The target is a transcription regulator AsnC/Lrp ligand binding domain-containing protein from Nitrososphaerota.

Target sequence: MTHTAYVLISCVMGQEHAVLDKIKEIPQIKTALITFGEYDLVAKIQADSSQEMAHIISSQIRQIQKIRSTITLHVV

Starting nanobody, numbered sequentially along its chain: DVQLVESGGGLVHPGGSLRLSCAASGRTSSIEAMGWFRQAPGKDREFVAAIIPEIGYPYYADSVQGRFTISRDNDKNSVYLQMNSLKPEDTAVYYCAALSEDFTINSYDDYAYWGRGTQVTVSS

Predicted complex (target, then binder):
């Protein structure tokens, strides 16, 4: 079963493209959008399990430098 | 590929309300965001609002924040724009648009699919 989540990412000002480049290196990222407002980027993640999803978010995305905050919205 | 059909435009007095609808058909699974742009006579097409349908997360241009509400009905592959407190400067052709790849949510150049537009006129 495919698990889908969207991670909304707030970046240090001026670092949005650097963070985007790092996000796009992650194989499970299907789409990354440049946005605006409270968050600068949205990353769509698809993973084969909840455990894989948690690993991508905590160990790959959140380890990227110049991220100020994230919020994760899981698709039911 | 993807077809978008708008409806709900019309003539309304200042302070009034309209609700626009946009139905998507075709390869709708490729849509990552849907939204609305508008074009007044003699002006460039400008971003109004967009939504990421899978999570219902909305985005608004500053000029419409607090007056317009975008929503979706995923069963119908549709998005809606509730326009309240309408002003004469909201007069424009409103276009539904869909974004399918890694792009910028408020950049009209990045939207691949477009409806034919629906006229909204706010006049005394």
């Amino acid at each position: 079963m495919t698990h889908t989540a969207y991670v909304l990412i707030s970046c240090v000002m001026g670092q949005e493209h650097a963070v985007l480049d790092k996000i796009k290196e992650i194989p499970q990222i299907k789409t990354a959008l440049i946005t605006f407002g409270e968050y600068d980027l949205v990353a769509k993640i698809q993973a084969d399990s909840s455990q894989e999803m948690a690993h991508i978010i905590s160990s790959q995305i959140r380890q990227i430098q110049k991220i100020r905050s994230t919020i994760t919205l899981h698709v039911v | 590929d993807v077809q978008l059909v708008e409806s709900g435009g019309g003539l309304v007095h200042p302070g009034g309300s309209l609700r626009l609808s946009c139905a998507a058909s075709g390869r709708t699974s490729s849509i990552e965001a849907m939204g609305w742009f508008r074009q007044a006579p003699g002006k460039d097409r400008e971003f109004v609002a967009a939504i990421i349908p899978e999570i219902g997360y909305p985005y608004y241009a500053d000029s419409v924040q607090g007056r317009f509400t975008i929503s979706r009905d995923n069963d119908k592959n549709s998005v809606y724009l509730q326009m309240n407190s309408l002003k004469p400067e909201d007069t424009a052709v409103y276009y539904c648009a869909a974004l399918s790849e890694d792009f910028t949510i408020n950049s009209y150049d990045d939207y691949a699919y477009w409806g034919r537009g629906t006229q909204v006129t706010v006049s005394s």

All structures and binding effects here are computed predictions, not experimental findings.

What happens with I52L, in the nanobody's CDR2, where the isoleucine rests against the target's Y6, L33 and V42? Predicted binding is about the same, and I52 stays. Leucine keeps only the V42 contact, and the binder's E54 loses touch with the target's V75. A similarly sized hydrophobic residue seems to serve despite the looser fit.

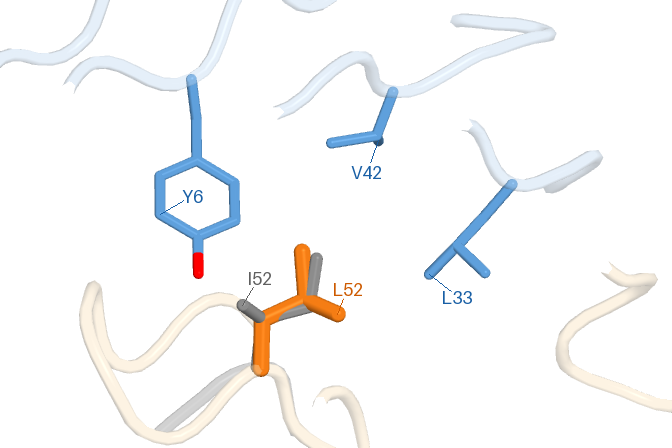
I52L beside the target's Y6, L33 and V42, with the old side chain gray, the new one orange and target residues blue. Dashes in these pictures mark polar contacts in a single prediction; only those that persist from model to model count as bonds in the text.

What about E101Y in CDR3, where the glutamate only grazes the target's T31 and L33? This is predicted to weaken binding. The tyrosine finds no lasting partner on the target, and the loss of such faint contacts hardly explains the result.

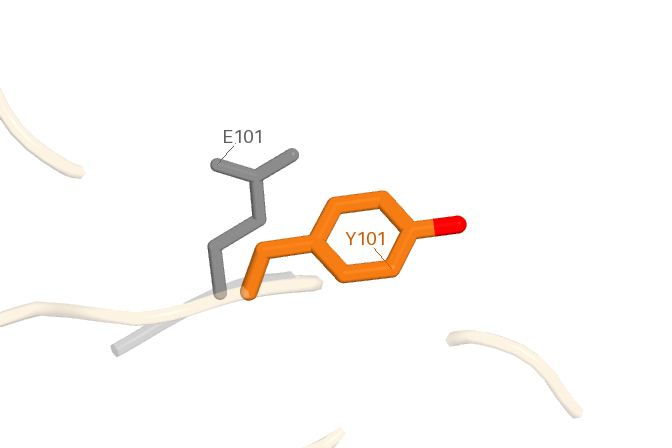
E101Y, with no target residue near enough to be drawn.

CDR2's Y57 lies against the target's L8, so what does Y57M do? It is predicted to boost binding, and this becomes the best design so far. Methionine only brushes the target's L8 and L73, while the binder's I55 loses its contact with L73. The contacts do not account for the gain, though a flexible chain may be easier to accommodate here than a ring.

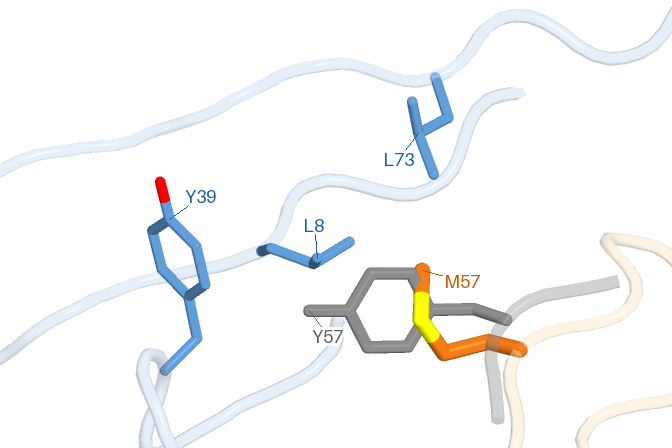
Y57M with the target's L8, Y39 and L73.

In CDR1, E32 touches and hydrogen-bonds to the target's T31 and forms a salt bridge with its K44. How does E32D fare? Predicted binding hardly moves, so E32 remains. The shorter aspartate keeps its hold on T31 but loses the salt bridge. Its negative charge may still be useful near the lysine without direct pairing.

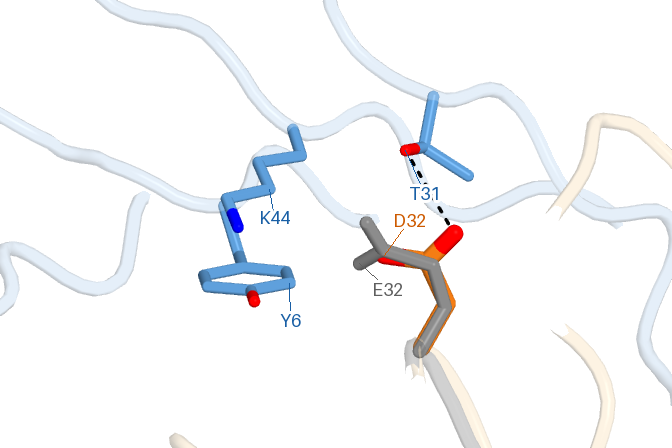
E32D with the target's Y6, T31 and K44.

And if E32Y puts an aromatic ring in place of that glutamate, the partner of the target's T31 and K44? The design is predicted to bind worse. Tyrosine leans on T31 but makes neither the hydrogen bond nor the salt bridge. The binder's D102 gains a hydrogen bond to T31, which apparently cannot make up for the missing charge.

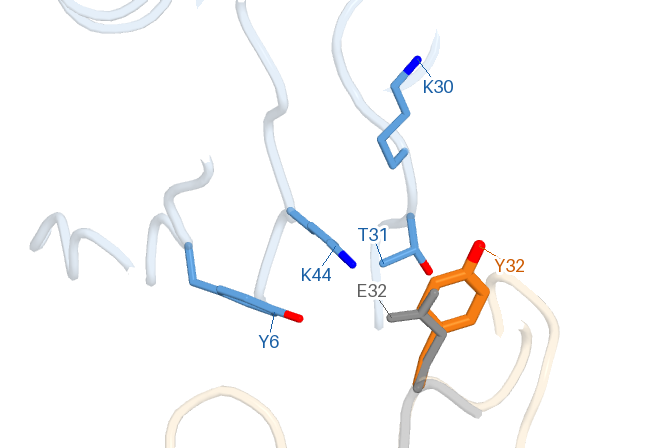
E32Y with the target's Y6, K30, T31 and K44.

N106 in CDR3 sits against the target's F36. What comes of N106Y? Binding is predicted to stay much as it is, and the mutation is not kept. Tyrosine also meets F36, so pairing two rings here seems to offer little beyond what asparagine provides.

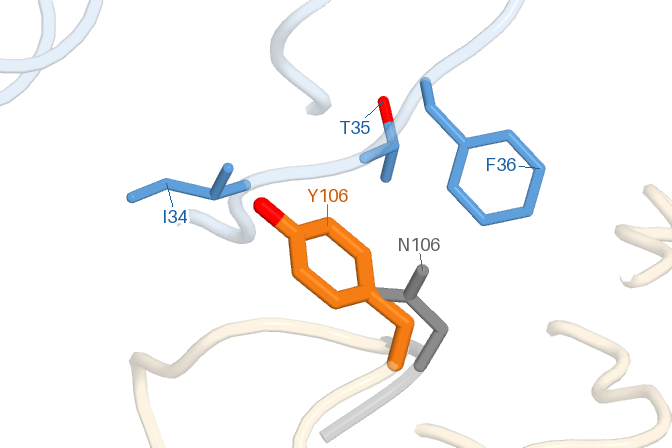
N106Y with the target's I34, T35 and F36.

Back in CDR1, what does E32N do in place of the glutamate that engages the target's T31 and K44? It is predicted to diminish binding. Asparagine keeps the contact and hydrogen bond with T31 and has no salt bridge, just like aspartate. Since the two are nearly the same shape and only aspartate is tolerated, charge is the likely difference.

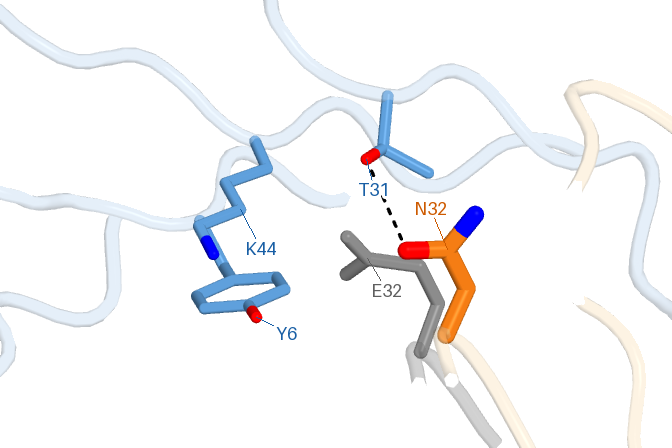
E32N with the target's Y6, T31 and K44.

How does N106M turn out, replacing the asparagine beside the target's F36? Predicted binding weakens sharply. Methionine merely skims the target's T35 and F36. Asparagine and tyrosine both have flat, polar groups that settle against F36, and a flexible hydrophobic chain may be a poor substitute.

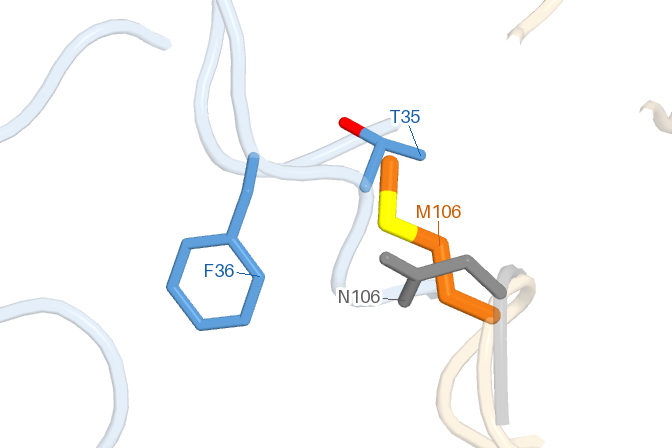
N106M with the target's T35 and F36.

CDR2's Y59 presses against the target's T35 and F36. What follows from Y59L? The design is predicted to bind far worse. No reliable bound arrangement emerges, so there are no new contacts to read. The tyrosine's broad ring plausibly supports this target loop in a way the shorter, branched leucine cannot.

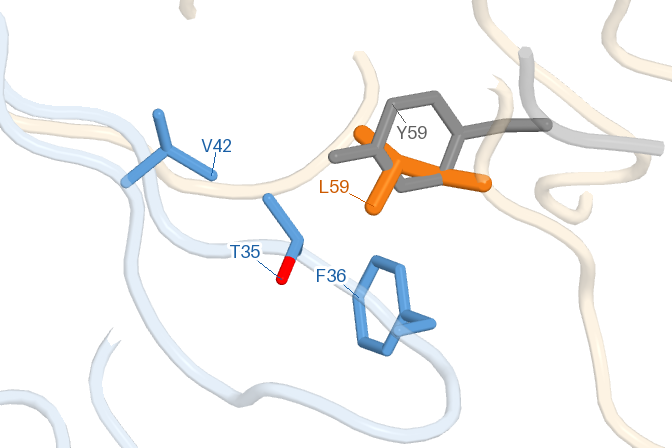
Y59L with the target's T35, F36 and V42.

What if N106D turns the amide next to the target's F36 into an acid? The prediction is essentially unchanged, and N106 stays. Aspartate, also flat and polar at its tip, preserves the F36 contact. Shape and steady contact therefore appear to matter more here than charge.

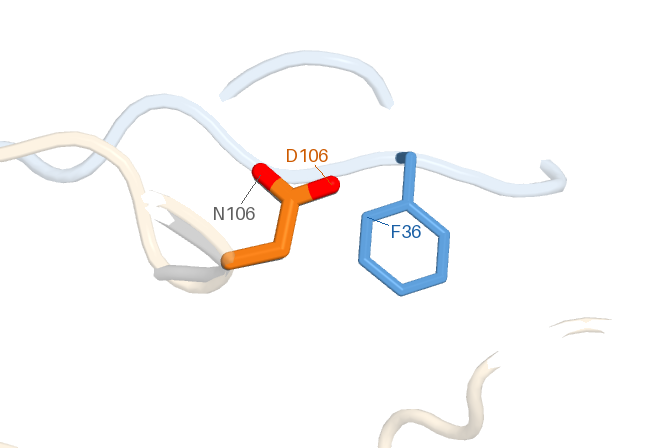
N106D with the target's F36.

F103 in CDR3 meets the target through a backbone-to-backbone hydrogen bond with I34. Does F103H make a difference? It is predicted to strengthen binding, and it joins Y57M in the best design so far. The backbone bond is unchanged, so the contacts offer no explanation. Perhaps a large hydrophobic ring with no target surface to cover is a liability.

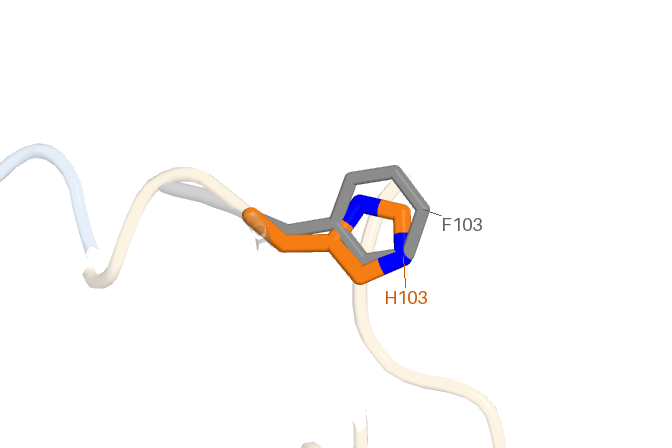
F103H, with no target residue within drawing range.

What does E101L bring, given the glutamate's light touch on the target's T31 and L33? Binding is predicted to weaken. Leucine makes the same faint contacts, leaving the cause unclear. As both tyrosine and leucine fall short, the glutamate's charge or polarity may help indirectly, for example through the shape of CDR3.

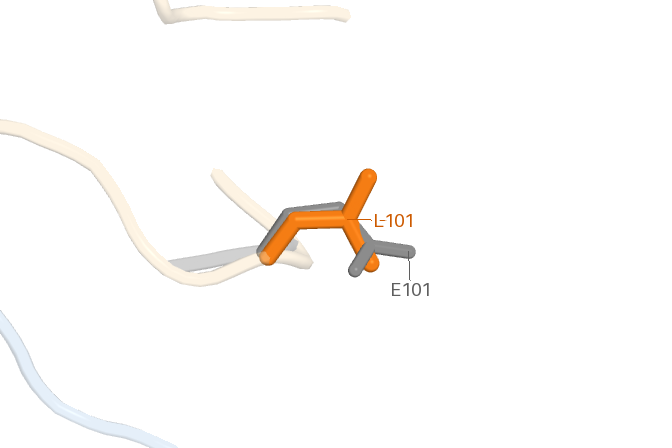
E101L, with no target residue close enough to show.

How about I52P, at the CDR2 isoleucine nestled among the target's Y6, L33 and V42? This is predicted to diminish binding greatly, and the complex cannot be modelled with confidence. Leucine is acceptable here, but proline has less reach, lacks a backbone NH and restricts the chain, so it may distort the loop as well as underfill the site.

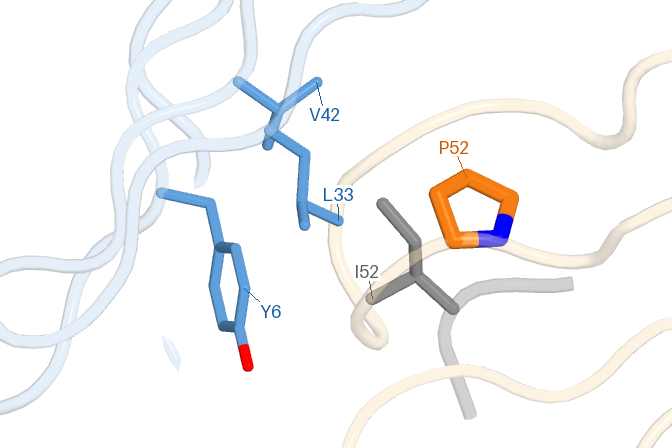
I52P laid onto the earlier design's pose, with the target's Y6, L33 and V42.

Y108 in CDR3 has no persistent contact with the target. What is the effect of Y108K? Predicted binding stays about level, and the tyrosine is retained. Lysine does not engage the target either, which probably explains why so different a side chain matters so little.

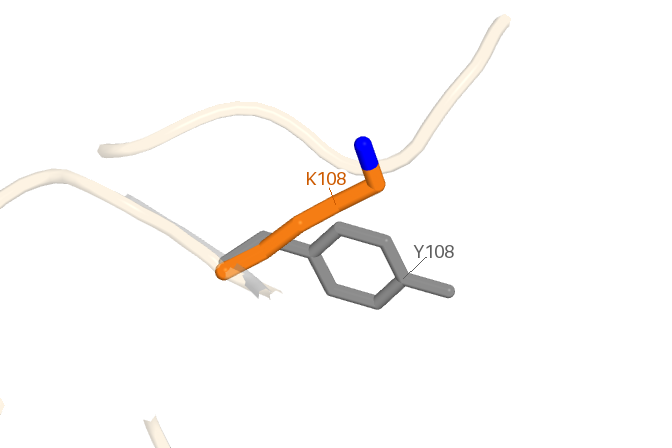
Y108K, with no target residue nearby to draw.

What happens when H103G removes the side chain from the residue whose backbone bonds to the target's I34? The design is predicted to bind better and becomes the best design so far. Glycine keeps that bond and adds a backbone hydrogen bond to the target's A32, while the binder's L99 comes to rest against the target's L33. Its small size and freedom of movement likely let CDR3 lie closer along the target's strand.

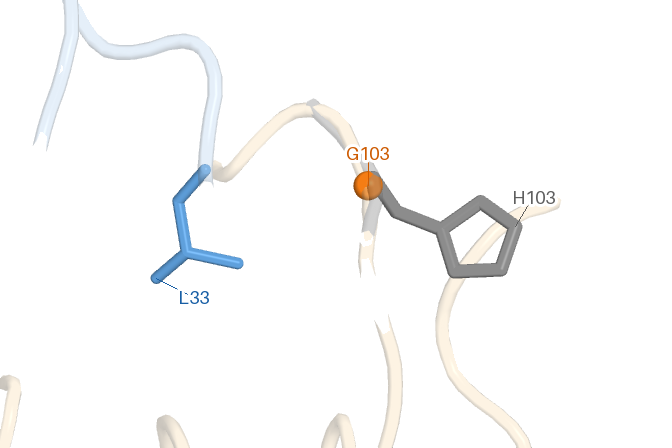
H103G with the target's L33.

I105 in CDR3 makes a backbone hydrogen bond to the target's I34 and lies against its T35 and F36. Where does I105Q lead? It is predicted to weaken binding severely. The nanobody shifts, and glutamine gives up those contacts for the target's L20. The binder's M57 now meets the target's L8 and V42, and its N106 hydrogen-bonds to the I34 backbone. However, the binder's I52, Y59 and D102 lose their respective links to the target's L33, F36 and K24, the last a salt bridge. The hydrophobic isoleucine seems to anchor the whole arrangement.

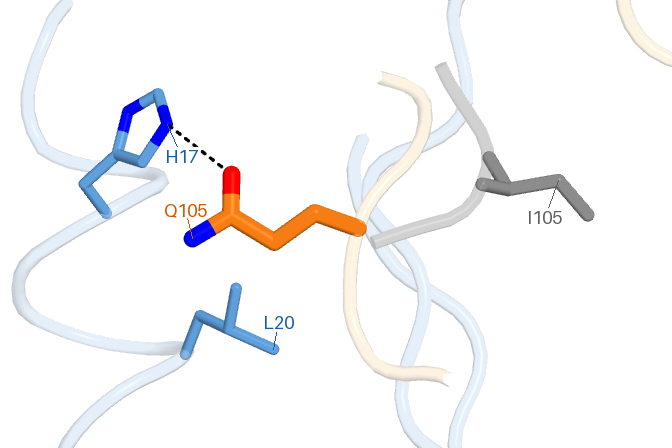
I105Q with the target's H17 and L20, the old binder laid onto the new pose.

What about E32L, where the glutamate now touches the target's T31 and pairs with its K44? Predicted binding diminishes. Leucine trades those partners for the target's Y6 and L33. As with tyrosine and asparagine, losing the negative charge is the likely cost, and new hydrophobic contacts do not repay it.

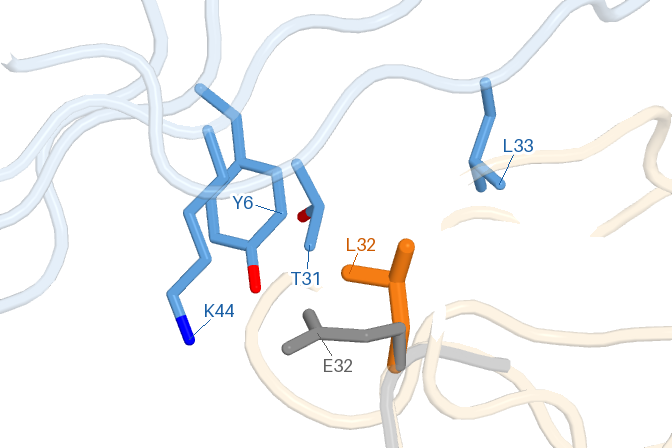
E32L with the target's Y6, T31, L33 and K44.

The best design overall carries Y57M/F103G, with the glycine reached by way of histidine. It is predicted to bind far better than the starting nanobody, and its interface is modelled with confidence.

Final sequence: DVQLVESGGGLVHPGGSLRLSCAASGRTSSIEAMGWFRQAPGKDREFVAAIIPEIGMPYYADSVQGRFTISRDNDKNSVYLQMNSLKPEDTAVYYCAALSEDGTINSYDDYAYWGRGTQVTVSS

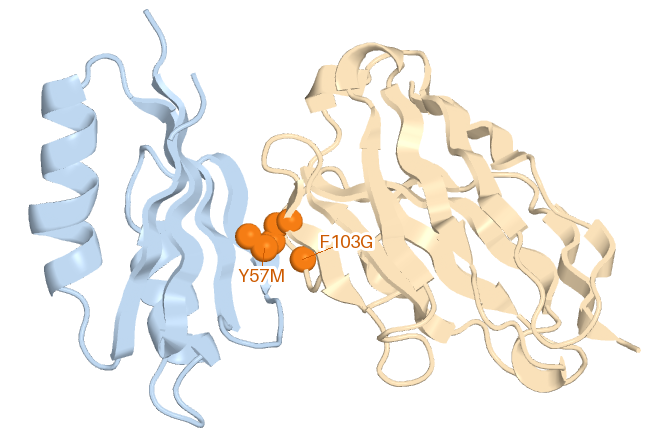
The whole final complex, with the target pale blue, the binder pale orange and the side chains that differ from the start as orange spheres.

The predictions favor a binder whose CDR3 runs closely along the target's strand from A32 to I34, held by backbone hydrogen bonds from binder positions 102, 103 and 105. Glycine does best of the residues tried at 103. The target's T35 and F36 appear to need the binder's hydrophobic I105 and aromatic Y59, with framework F47 also against F36. Asparagine, aspartate or tyrosine serves at the binder's position 106.

The target's patch of Y6, L33 and V42 suits isoleucine at binder position 52, with leucine tolerated, and methionine is preferred to tyrosine at 57. The target's lysines are met by acids: K44 by the binder's E32 and E54, and K24 by its D102. Of these, only position 32 is varied, and there the predictions favor keeping a negative charge.

In the binder, they argue most strongly against proline at 52, leucine at 59, glutamine at 105 and methionine at 106. They also disfavor neutral residues at 32, and leucine or tyrosine in place of E101, even though that glutamate scarcely reaches the target.